# Mutating a minibinder against a STAS/SEC14 domain-containing protein

The target is a STAS/SEC14 domain-containing protein from an Anaerolineales bacterium.

Target sequence: MNQTTANNKSSQVFYNDNGYVEMRFDGIISTSELRRLLYEMNQLVDVHGPTGVLLDGRNGRLNHDAGTLMALSETVITSQLTHMVVLTHISANRRDVIVKNPKGIVPQISALTLAVPLVYMANEDEARRWAASSSQRHNSQS

Starting binder sequence: MTDEDLDRVLDEADRIVDENAEAFIALLRRARGRPPSPEEARVALDELEADWREGAVLNELERRRQ

The predicted pose of the binder on its target:
């Protein structure tokens, strides 16, 4: 019984009115807090069906350690999210193409890997449009 | 960021993936209900490494901006 506390200027997860899950990170995110936020994200994706996710990381940072790796990996492997955009201060225009092998065929073959498109954007309006777009989804059928 | 700094960030990222590769493959097996083939495992680990490397670099760049 201690599920009360989290709401004060802390990180948030909610379903955005434009049809995607939004996560906002605030401060340095511990592994346990990350697991809680990812669990909440998965609950929303399950309730609303497969959807995009916007992760607003402009005011937050993850520890880059093994706990974080495994928390993210578990989520990516088990989630029904279809694509993710990370909103960051760092533009990654070249990195938009780092989402490897997004050509439709691979998602059919590699359902095991969640070949989930992931992009980084610095422009908030662009990121929100990308998160809401159904054209970014990878179908398991071609 | 210097070339030396980048190498250090990437080496640490690779080390973390290498140390947890077996656990990651175990996650895949549990989620799918069957062991991945060698090719499936290789592709999944390559994707994990690429994503983790990129996140590590962006995290370091953001730290330097702050």
């Amino acid at each position: 019984m201690n599920q009360t506390t989290a709401n004060n200027k802390s990180s948030q997860v909610f379903y955005n009115d434009n049809g995607y899950v939004e996560m906002r990170f605030d401060g340095i995110i511990s592994t346990s807090e990350l697991r809680r936020l990812l669990y909440e994200m998965n609950q929303l994706v399950d309730v609303h069906g497969p959807t995009g996710v916007l992760l607003d990381g402009r005011n937050g940072r993850l520890n880059h350690d093994a706990g974080t790796l495994m928390a993210l990996s578990e989520t990516v492997i088990t989630s029904q999210l279809t694509h993710m955009v990370v909103l960051t201060h760092i533009s990654a225009n070249r990195r938009d193409v780092i989402v490897k092998n997004p050509k439709g065929i691979v998602p059919q073959i590699s359902a095991l890997t969640l070949a989930v498109p992931l992009v980084y954007m610095a422009n908030e309006d662009e990121a929100r449009r990308w998160a809401a777009s159904s054209s970014q989804r990878h179908n398991s059928q071609s | 960021m210097t070339d030396e700094d980048l190498d250090r960030v990437l080496d640490e990222a690779d080390r973390i993936v290498d140390e947890n590769a077996e656990a990651f493959i175990a996650l895949l097996r549990r989620a799918r209900g069957r062991p991945p083939s060698p090719e499936e495992a290789r592709v999944a680990l390559d994707e994990l490494e690429a994503d983790w490397r990129e996140g590590a670099v962006l995290n370091e760049l953001e730290r330097r901006r702050q």

All structures and binding effects here come from computation, and none was measured in an experiment.

Mutant 1 carries Ile16Trp and Arg65Leu. In the starting binder, our first baseline, Ile16 in helix 1 rests against target Asp65, Ala66 and Leu69, while Arg65 in helix 2 lies along target His89 and Ile90. Predicted affinity falls sharply, and no reliable complex emerges. Tryptophan may be too bulky for its site, and leucine lacks arginine's reach and polar tip. Either could be responsible.

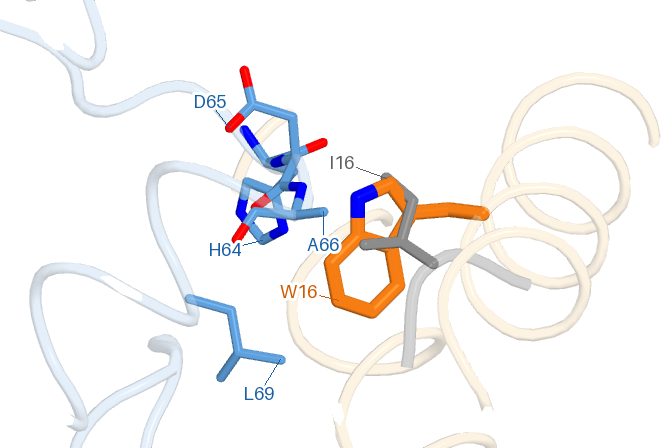
Ile16Trp beside target Asp65, Ala66 and Leu69, with the old side chain gray, the new one orange and target residues blue. In every panel, a dashed line is a polar contact in that particular model; a bond that most other predictions lack is treated as absent in the text.

Mutant 2 combines Asn20Tyr with Glu40Ile. Binder Asn20 grazes target Ala66, Leu69 and Met70, and Glu40 meets target Leu112. The pair is expected to reduce affinity greatly, leaving the binder's placement uncertain. A tyrosine ring may not fit where asparagine already reaches the target helix, although the isoleucine could also contribute.

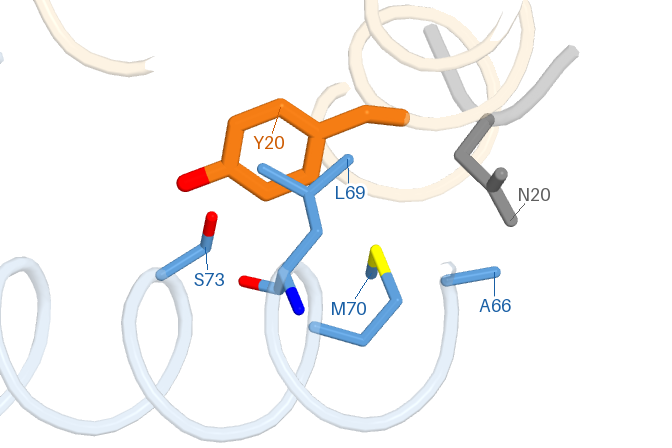
Asn20Tyr overlaid on the baseline pose, near target Ala66, Leu69, Met70 and Ser73.

Mutant 3 makes Val17Ala and Leu28Met in helix 1. Val17 only brushes target Leu69, whereas Leu28 leans on target Ile77. Predicted binding is much reduced, with no dependable docking arrangement. Both mutations remove a branched hydrophobic side chain, but these modest contacts do not readily explain so large a loss.

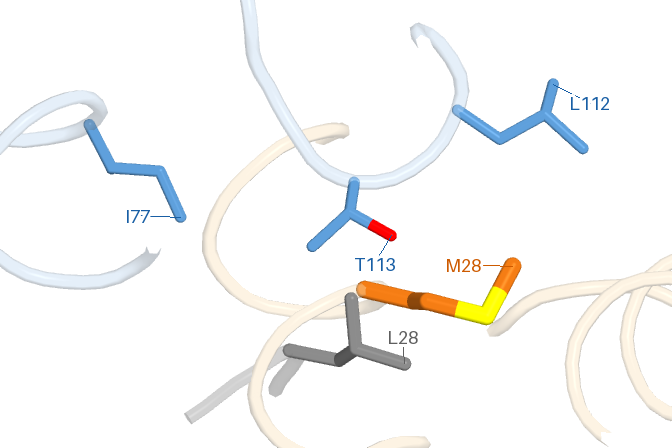
Leu28Met with target Ile77, Leu112 and Thr113.

Mutant 4 introduces Glu40Tyr and Arg63Phe in helix 2, where Glu40 touches target Leu112 and Arg63 lies against target Arg61. It ranks far lower and cannot be placed with confidence. Aromatic rings can stack on arginine or cover leucine, but they may suit these sites less well than flexible, charged side chains.

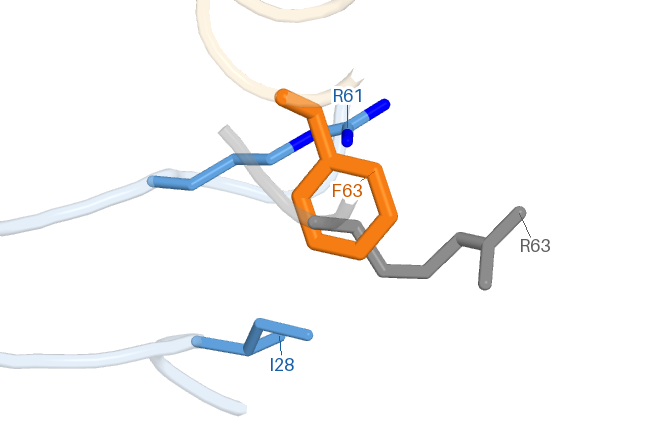
Arg63Phe with target Ile28 and Arg61.

Mutant 5 has Ile16Glu and Leu27Glu. Ile16 contacts target Asp65, Ala66 and Leu69, and Leu27 sits against target Ser73, Glu74 and Ile77. The change is predicted to be very harmful, and no trustworthy complex forms. Each mutation swaps a hydrophobic group for a negative charge beside an acidic target residue, so repulsion and lost packing are both plausible.

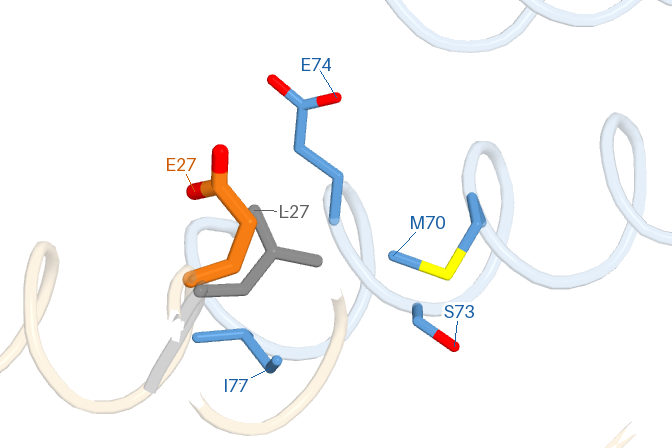
Leu27Glu overlaid on the baseline pose, near target Met70, Ser73, Glu74 and Ile77.

Mutant 6 pairs Ile16Val with Glu54Arg. Ile16 covers target Asp65, Ala66 and Leu69, while Glu54 forms a salt bridge with target Arg95 and touches Ile98 and Tyr120. Predicted affinity rises, and this becomes the baseline. Val16 keeps the same partners with a smaller side chain. Arg54 gives up target Arg95 and Ile98 but stays against Tyr120, whose ring can suit arginine's flat, charged end. Binder Glu49 also gains a salt bridge with target Lys103, and binder Asn59 reaches target His64. The gain may reflect a better overall fit and cannot be assigned to either mutation alone.

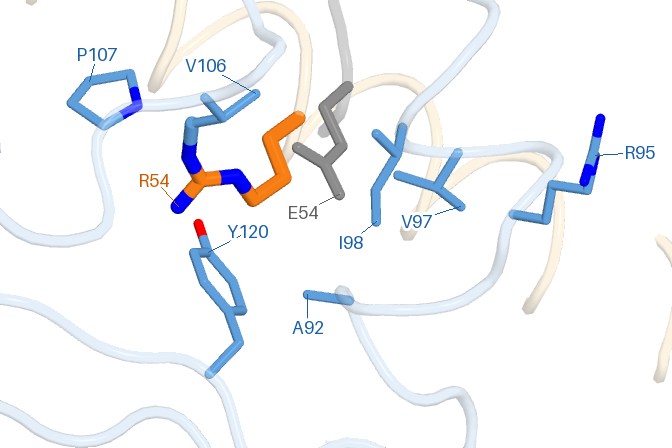
Glu54Arg with target Arg95, Val97, Ile98 and Tyr120.

Mutant 7 applies Asp51Glu and Arg54Glu to that baseline. Asp51 hydrogen-bonds to target Ser110, and Arg54 rests on target Tyr120. Predicted binding is greatly reduced, and the docking becomes unreliable. The starting binder docked with Glu54, so that reversal is probably not the whole explanation. Lengthening residue 51 may also put its carboxylate out of position for the serine.

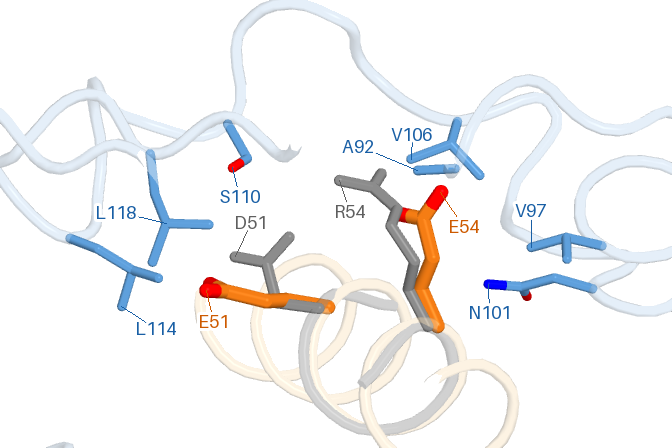
Asp51Glu and Arg54Glu overlaid on the baseline pose, near target Val97, Asn101, Ser110 and Leu118.

Mutant 8 changes helix 2 with Leu48Pro and Leu58Phe. Leu48 meets target Leu69, and Leu58 nestles among target Ile90, Val97 and Tyr120. This mutant ranks far below the baseline and has no well-defined bound position. Proline lacks the backbone hydrogen that a helix needs and probably distorts it, while phenylalanine may crowd its own site.

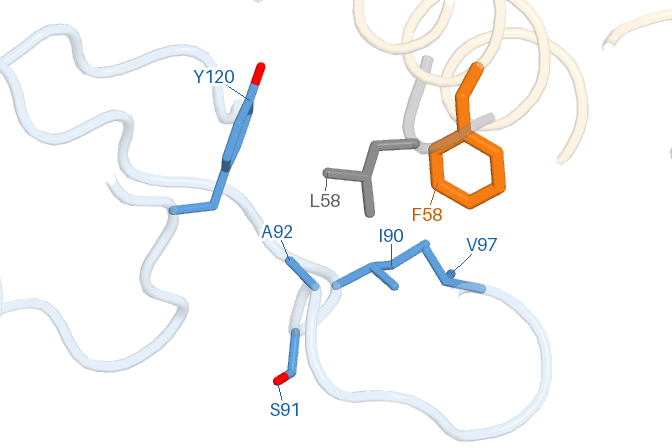
Leu58Phe overlaid on the baseline pose, near target Ile90, Ala92, Val97 and Tyr120.

Mutant 9 carries Val16Ile and Glu62Leu. Val16 lies against target Asp65, Ala66 and Leu69, and Glu62 against target His89. Together they are expected to reduce affinity, so the baseline stands. Ile16 keeps the same neighbors, while Leu62 touches target Ile90 in place of His89. A polar partner may suit the histidine better, or valine may fit position 16 more comfortably.

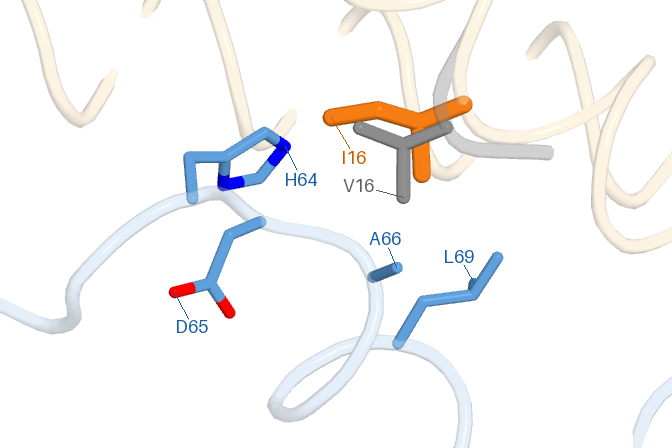
Val16Ile with target His64, Asp65, Ala66 and Leu69.

Mutant 10 combines Leu10Ala and Arg65Thr. Leu10 just reaches target Lys100, whereas Arg65 lies along target His89 and hydrogen-bonds to it. Predicted affinity drops steeply. Neither new residue holds a lasting contact, the binder moves, and its Glu49 loses the salt bridge to target Lys103. Threonine is probably too short to reach the histidine, though losing Leu10 may matter too.

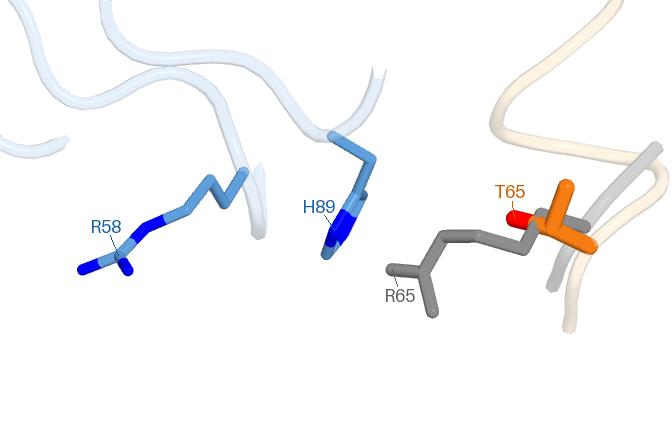
Arg65Thr with target Arg58 and His89.

Mutant 11 makes Arg54Val and Arg65Gln, replacing the arginines that meet target Tyr120 and His89, respectively. It ranks lower than the baseline. The binder settles differently: Val54 touches target Ile98 and Tyr120, binder Val57 reaches Ile98, and binder Arg53 meets target Lys103. However, Gln65 has no consistent partner, binder Glu62 leaves target His89, and the Glu49 salt bridge disappears. The new packing apparently fails to repay these losses.

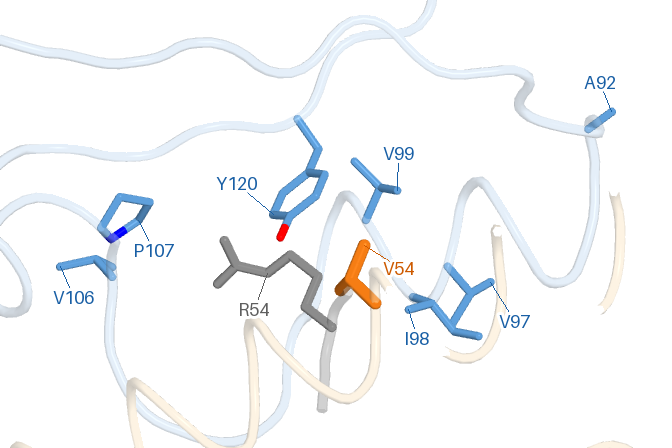
Arg54Val with target Val97, Ile98 and Tyr120.

Mutant 12 introduces Asn20Pro and Leu61Phe. Asn20 lightly contacts target Ala66, Leu69 and Met70, and Leu61 leans on target Ile90. The combination is predicted to be strongly harmful, with no credible bound arrangement. Proline probably disrupts helix 1 where it faces the target, so this says little about phenylalanine at position 61.

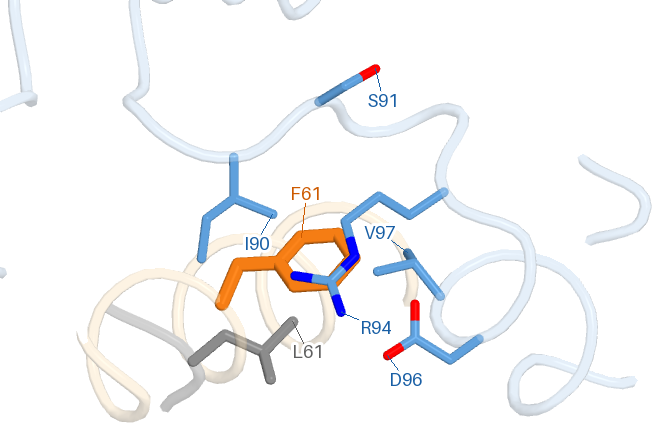
Leu61Phe overlaid on the baseline pose, near target Ile90, Ser91 and Val97.

Mutant 13 has Arg53Met and Gly55Lys. Arg53 touches and hydrogen-bonds to target Asn101, and Gly55 skims target His64 and Tyr120. Predicted binding is severely reduced, and the binder's position is unresolved. Methionine cannot donate arginine's hydrogen bond, and lysine adds a long side chain where glycine may let the helix approach closely.

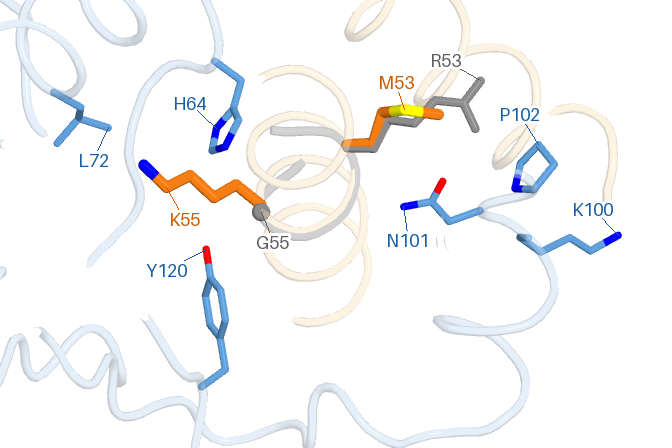
Gly55Lys and Arg53Met overlaid on the baseline pose, near target His64, Asn101 and Tyr120.

Mutant 14 pairs Asn20Ser with Asn59Ser. Asn20 grazes target Ala66, Leu69 and Met70, while Asn59 contacts target Arg61 and His64 and hydrogen-bonds to the backbone of target Leu62. The pair is expected to enhance affinity, and both serines enter the baseline. Ser20 sits more firmly against target Leu69 and Met70. Ser59 keeps only faint contact with Arg61 and His64, and binder Ala56 loses its backbone hydrogen bond to target His64. Predicted binding thus improves despite lost hydrogen bonds, perhaps because smaller side chains let the helices seat better.

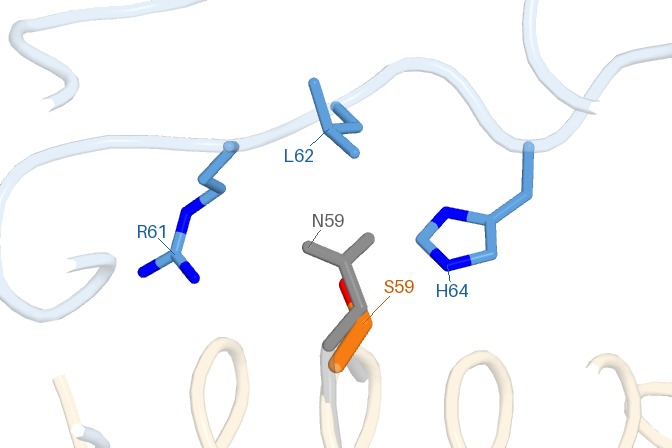
Asn59Ser with target Arg61, Leu62 and His64.

Mutant 15 carries Val17Leu and Phe24Glu. Val17 lies at the edge of target Leu69, and Phe24 covers target Ser73, Ile77 and Leu114. Predicted affinity falls a long way, and no convincing complex remains. Putting a charge in place of a ring on this largely hydrophobic patch is the likelier cause, although both substitutions of Val17 have appeared in poorly ranked mutants.

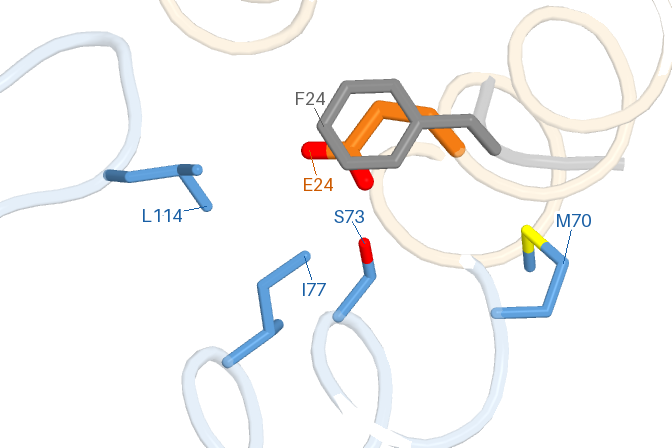
Phe24Glu overlaid on the baseline pose, near target Ser73, Ile77 and Leu114.

Mutant 16 combines Asp46Ser and Leu58Ile. Asp46 has no regular target partner, while Leu58 sits among target Ile90, Ala92, Val97 and Tyr120. Predicted binding is improved, and both mutations are carried forward. Ser46 also stays clear of the target. Ile58 trades Val97 for Thr88 while keeping its other neighbors, and binder Glu62 gains a hydrogen bond to the backbone of target His89. Isoleucine's branching may fit this hollow better, though removing the charge at position 46 could help indirectly.

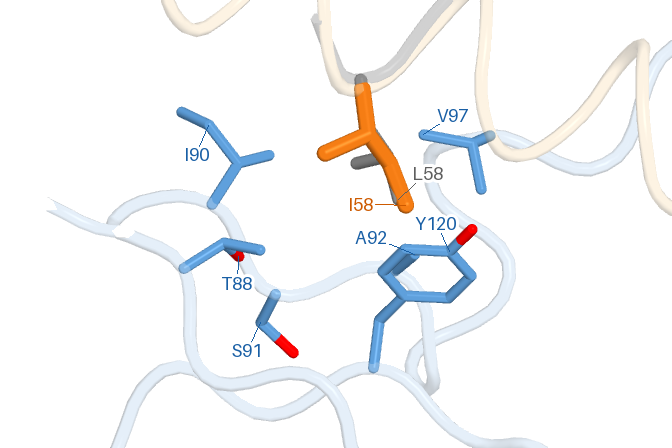
Leu58Ile with target Thr88, Ile90, Ala92, Val97 and Tyr120.

Mutant 17 makes Ser20Gly and Trp52Phe. In the current baseline, Ser20 rests on target Met70, and Trp52 spans target His64, Thr68 and Leu69. The mutant ranks much lower. Gly20 hardly reaches Met70, and Phe52 keeps His64 and Leu69 but loses Thr68. Both mutations probably leave gaps in the packing, and glycine may also loosen helix 1.

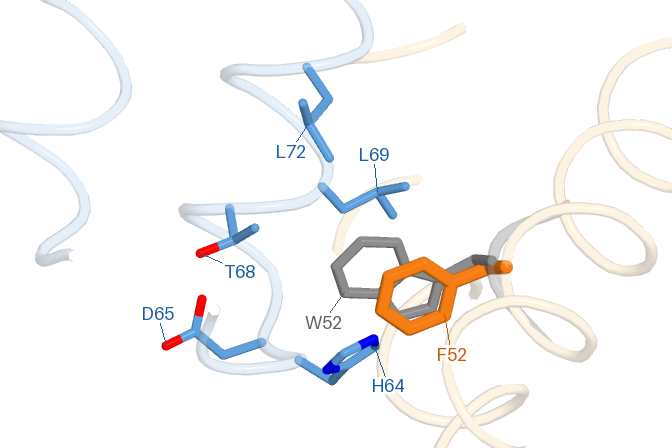
Trp52Phe with target His64, Thr68 and Leu69.

Mutant 18 introduces Leu27Arg and Glu47Gly. Leu27 contacts target Met70, Ser73, Glu74 and Ile77, while Glu47 touches target Ala111 and hydrogen-bonds to Thr113. This is predicted to be very harmful. The binder is displaced, Arg27 retains only Glu74, and Gly47 merely brushes Ala111. A nearby opposite charge apparently cannot make up for the lost hydrophobic packing and hydrogen bond.

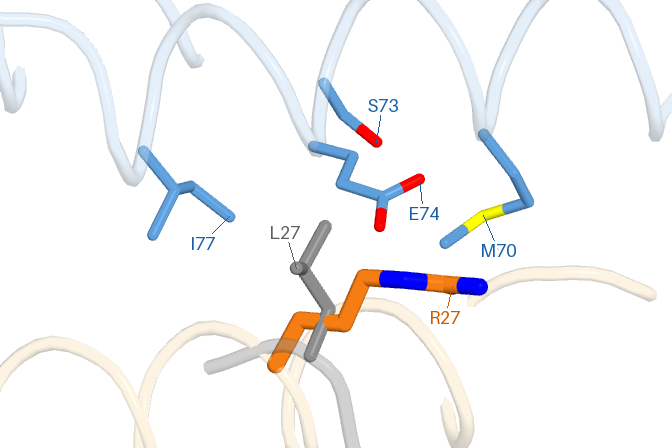
Leu27Arg with target Met70, Ser73, Glu74 and Ile77.

The best design is mutant 16, which carries Ile16Val, Asn20Ser, Asp46Ser, Glu54Arg, Leu58Ile and Asn59Ser. It ranks far higher than the starting binder, and its interface is predicted with confidence.

Final binder sequence: MTDEDLDRVLDEADRVVDESAEAFIALLRRARGRPPSPEEARVALSELEADWRRGAVISELERRRQ

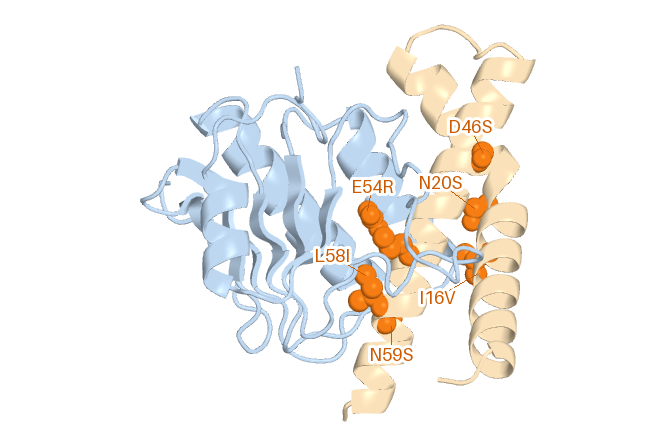
The whole final complex, with the target pale blue, the binder pale orange and side chains that differ from the start as orange spheres.

Because the mutations came in pairs, preferences at single positions remain inferences. Along the target helix from Ala66 to Ile77, the predictions favor close, mostly hydrophobic packing. That means compact valine at binder position 16, small serine at 20, and Phe24, Leu27 and Leu28 around target Ile77. Binder Leu48 and the broad ring of Trp52 cover target Leu69, with the tryptophan extending to His64 and Thr68.

Around target Ile90 and Tyr120, the predictions favor branched aliphatic side chains, binder Ile58 and Leu61, flanked by long polar ones. Binder Arg54 lies on target Tyr120 and hydrogen-bonds to the backbone of Leu118, while binder Glu62 and Arg65 engage target His89. Binder Glu47, which hydrogen-bonds to target Thr113, and Gly55, whose backbone bonds to target His64, also look worth keeping.

The predictions disfavor charges at binder positions 16, 24 and 27, added bulk at 16, 20, 55 and 58, proline within the helices, and shorter replacements for Trp52 or Arg65. Every mutant that adds a new aromatic ring ranks far lower, so a snug fit with modest side chains appears to suit this target best.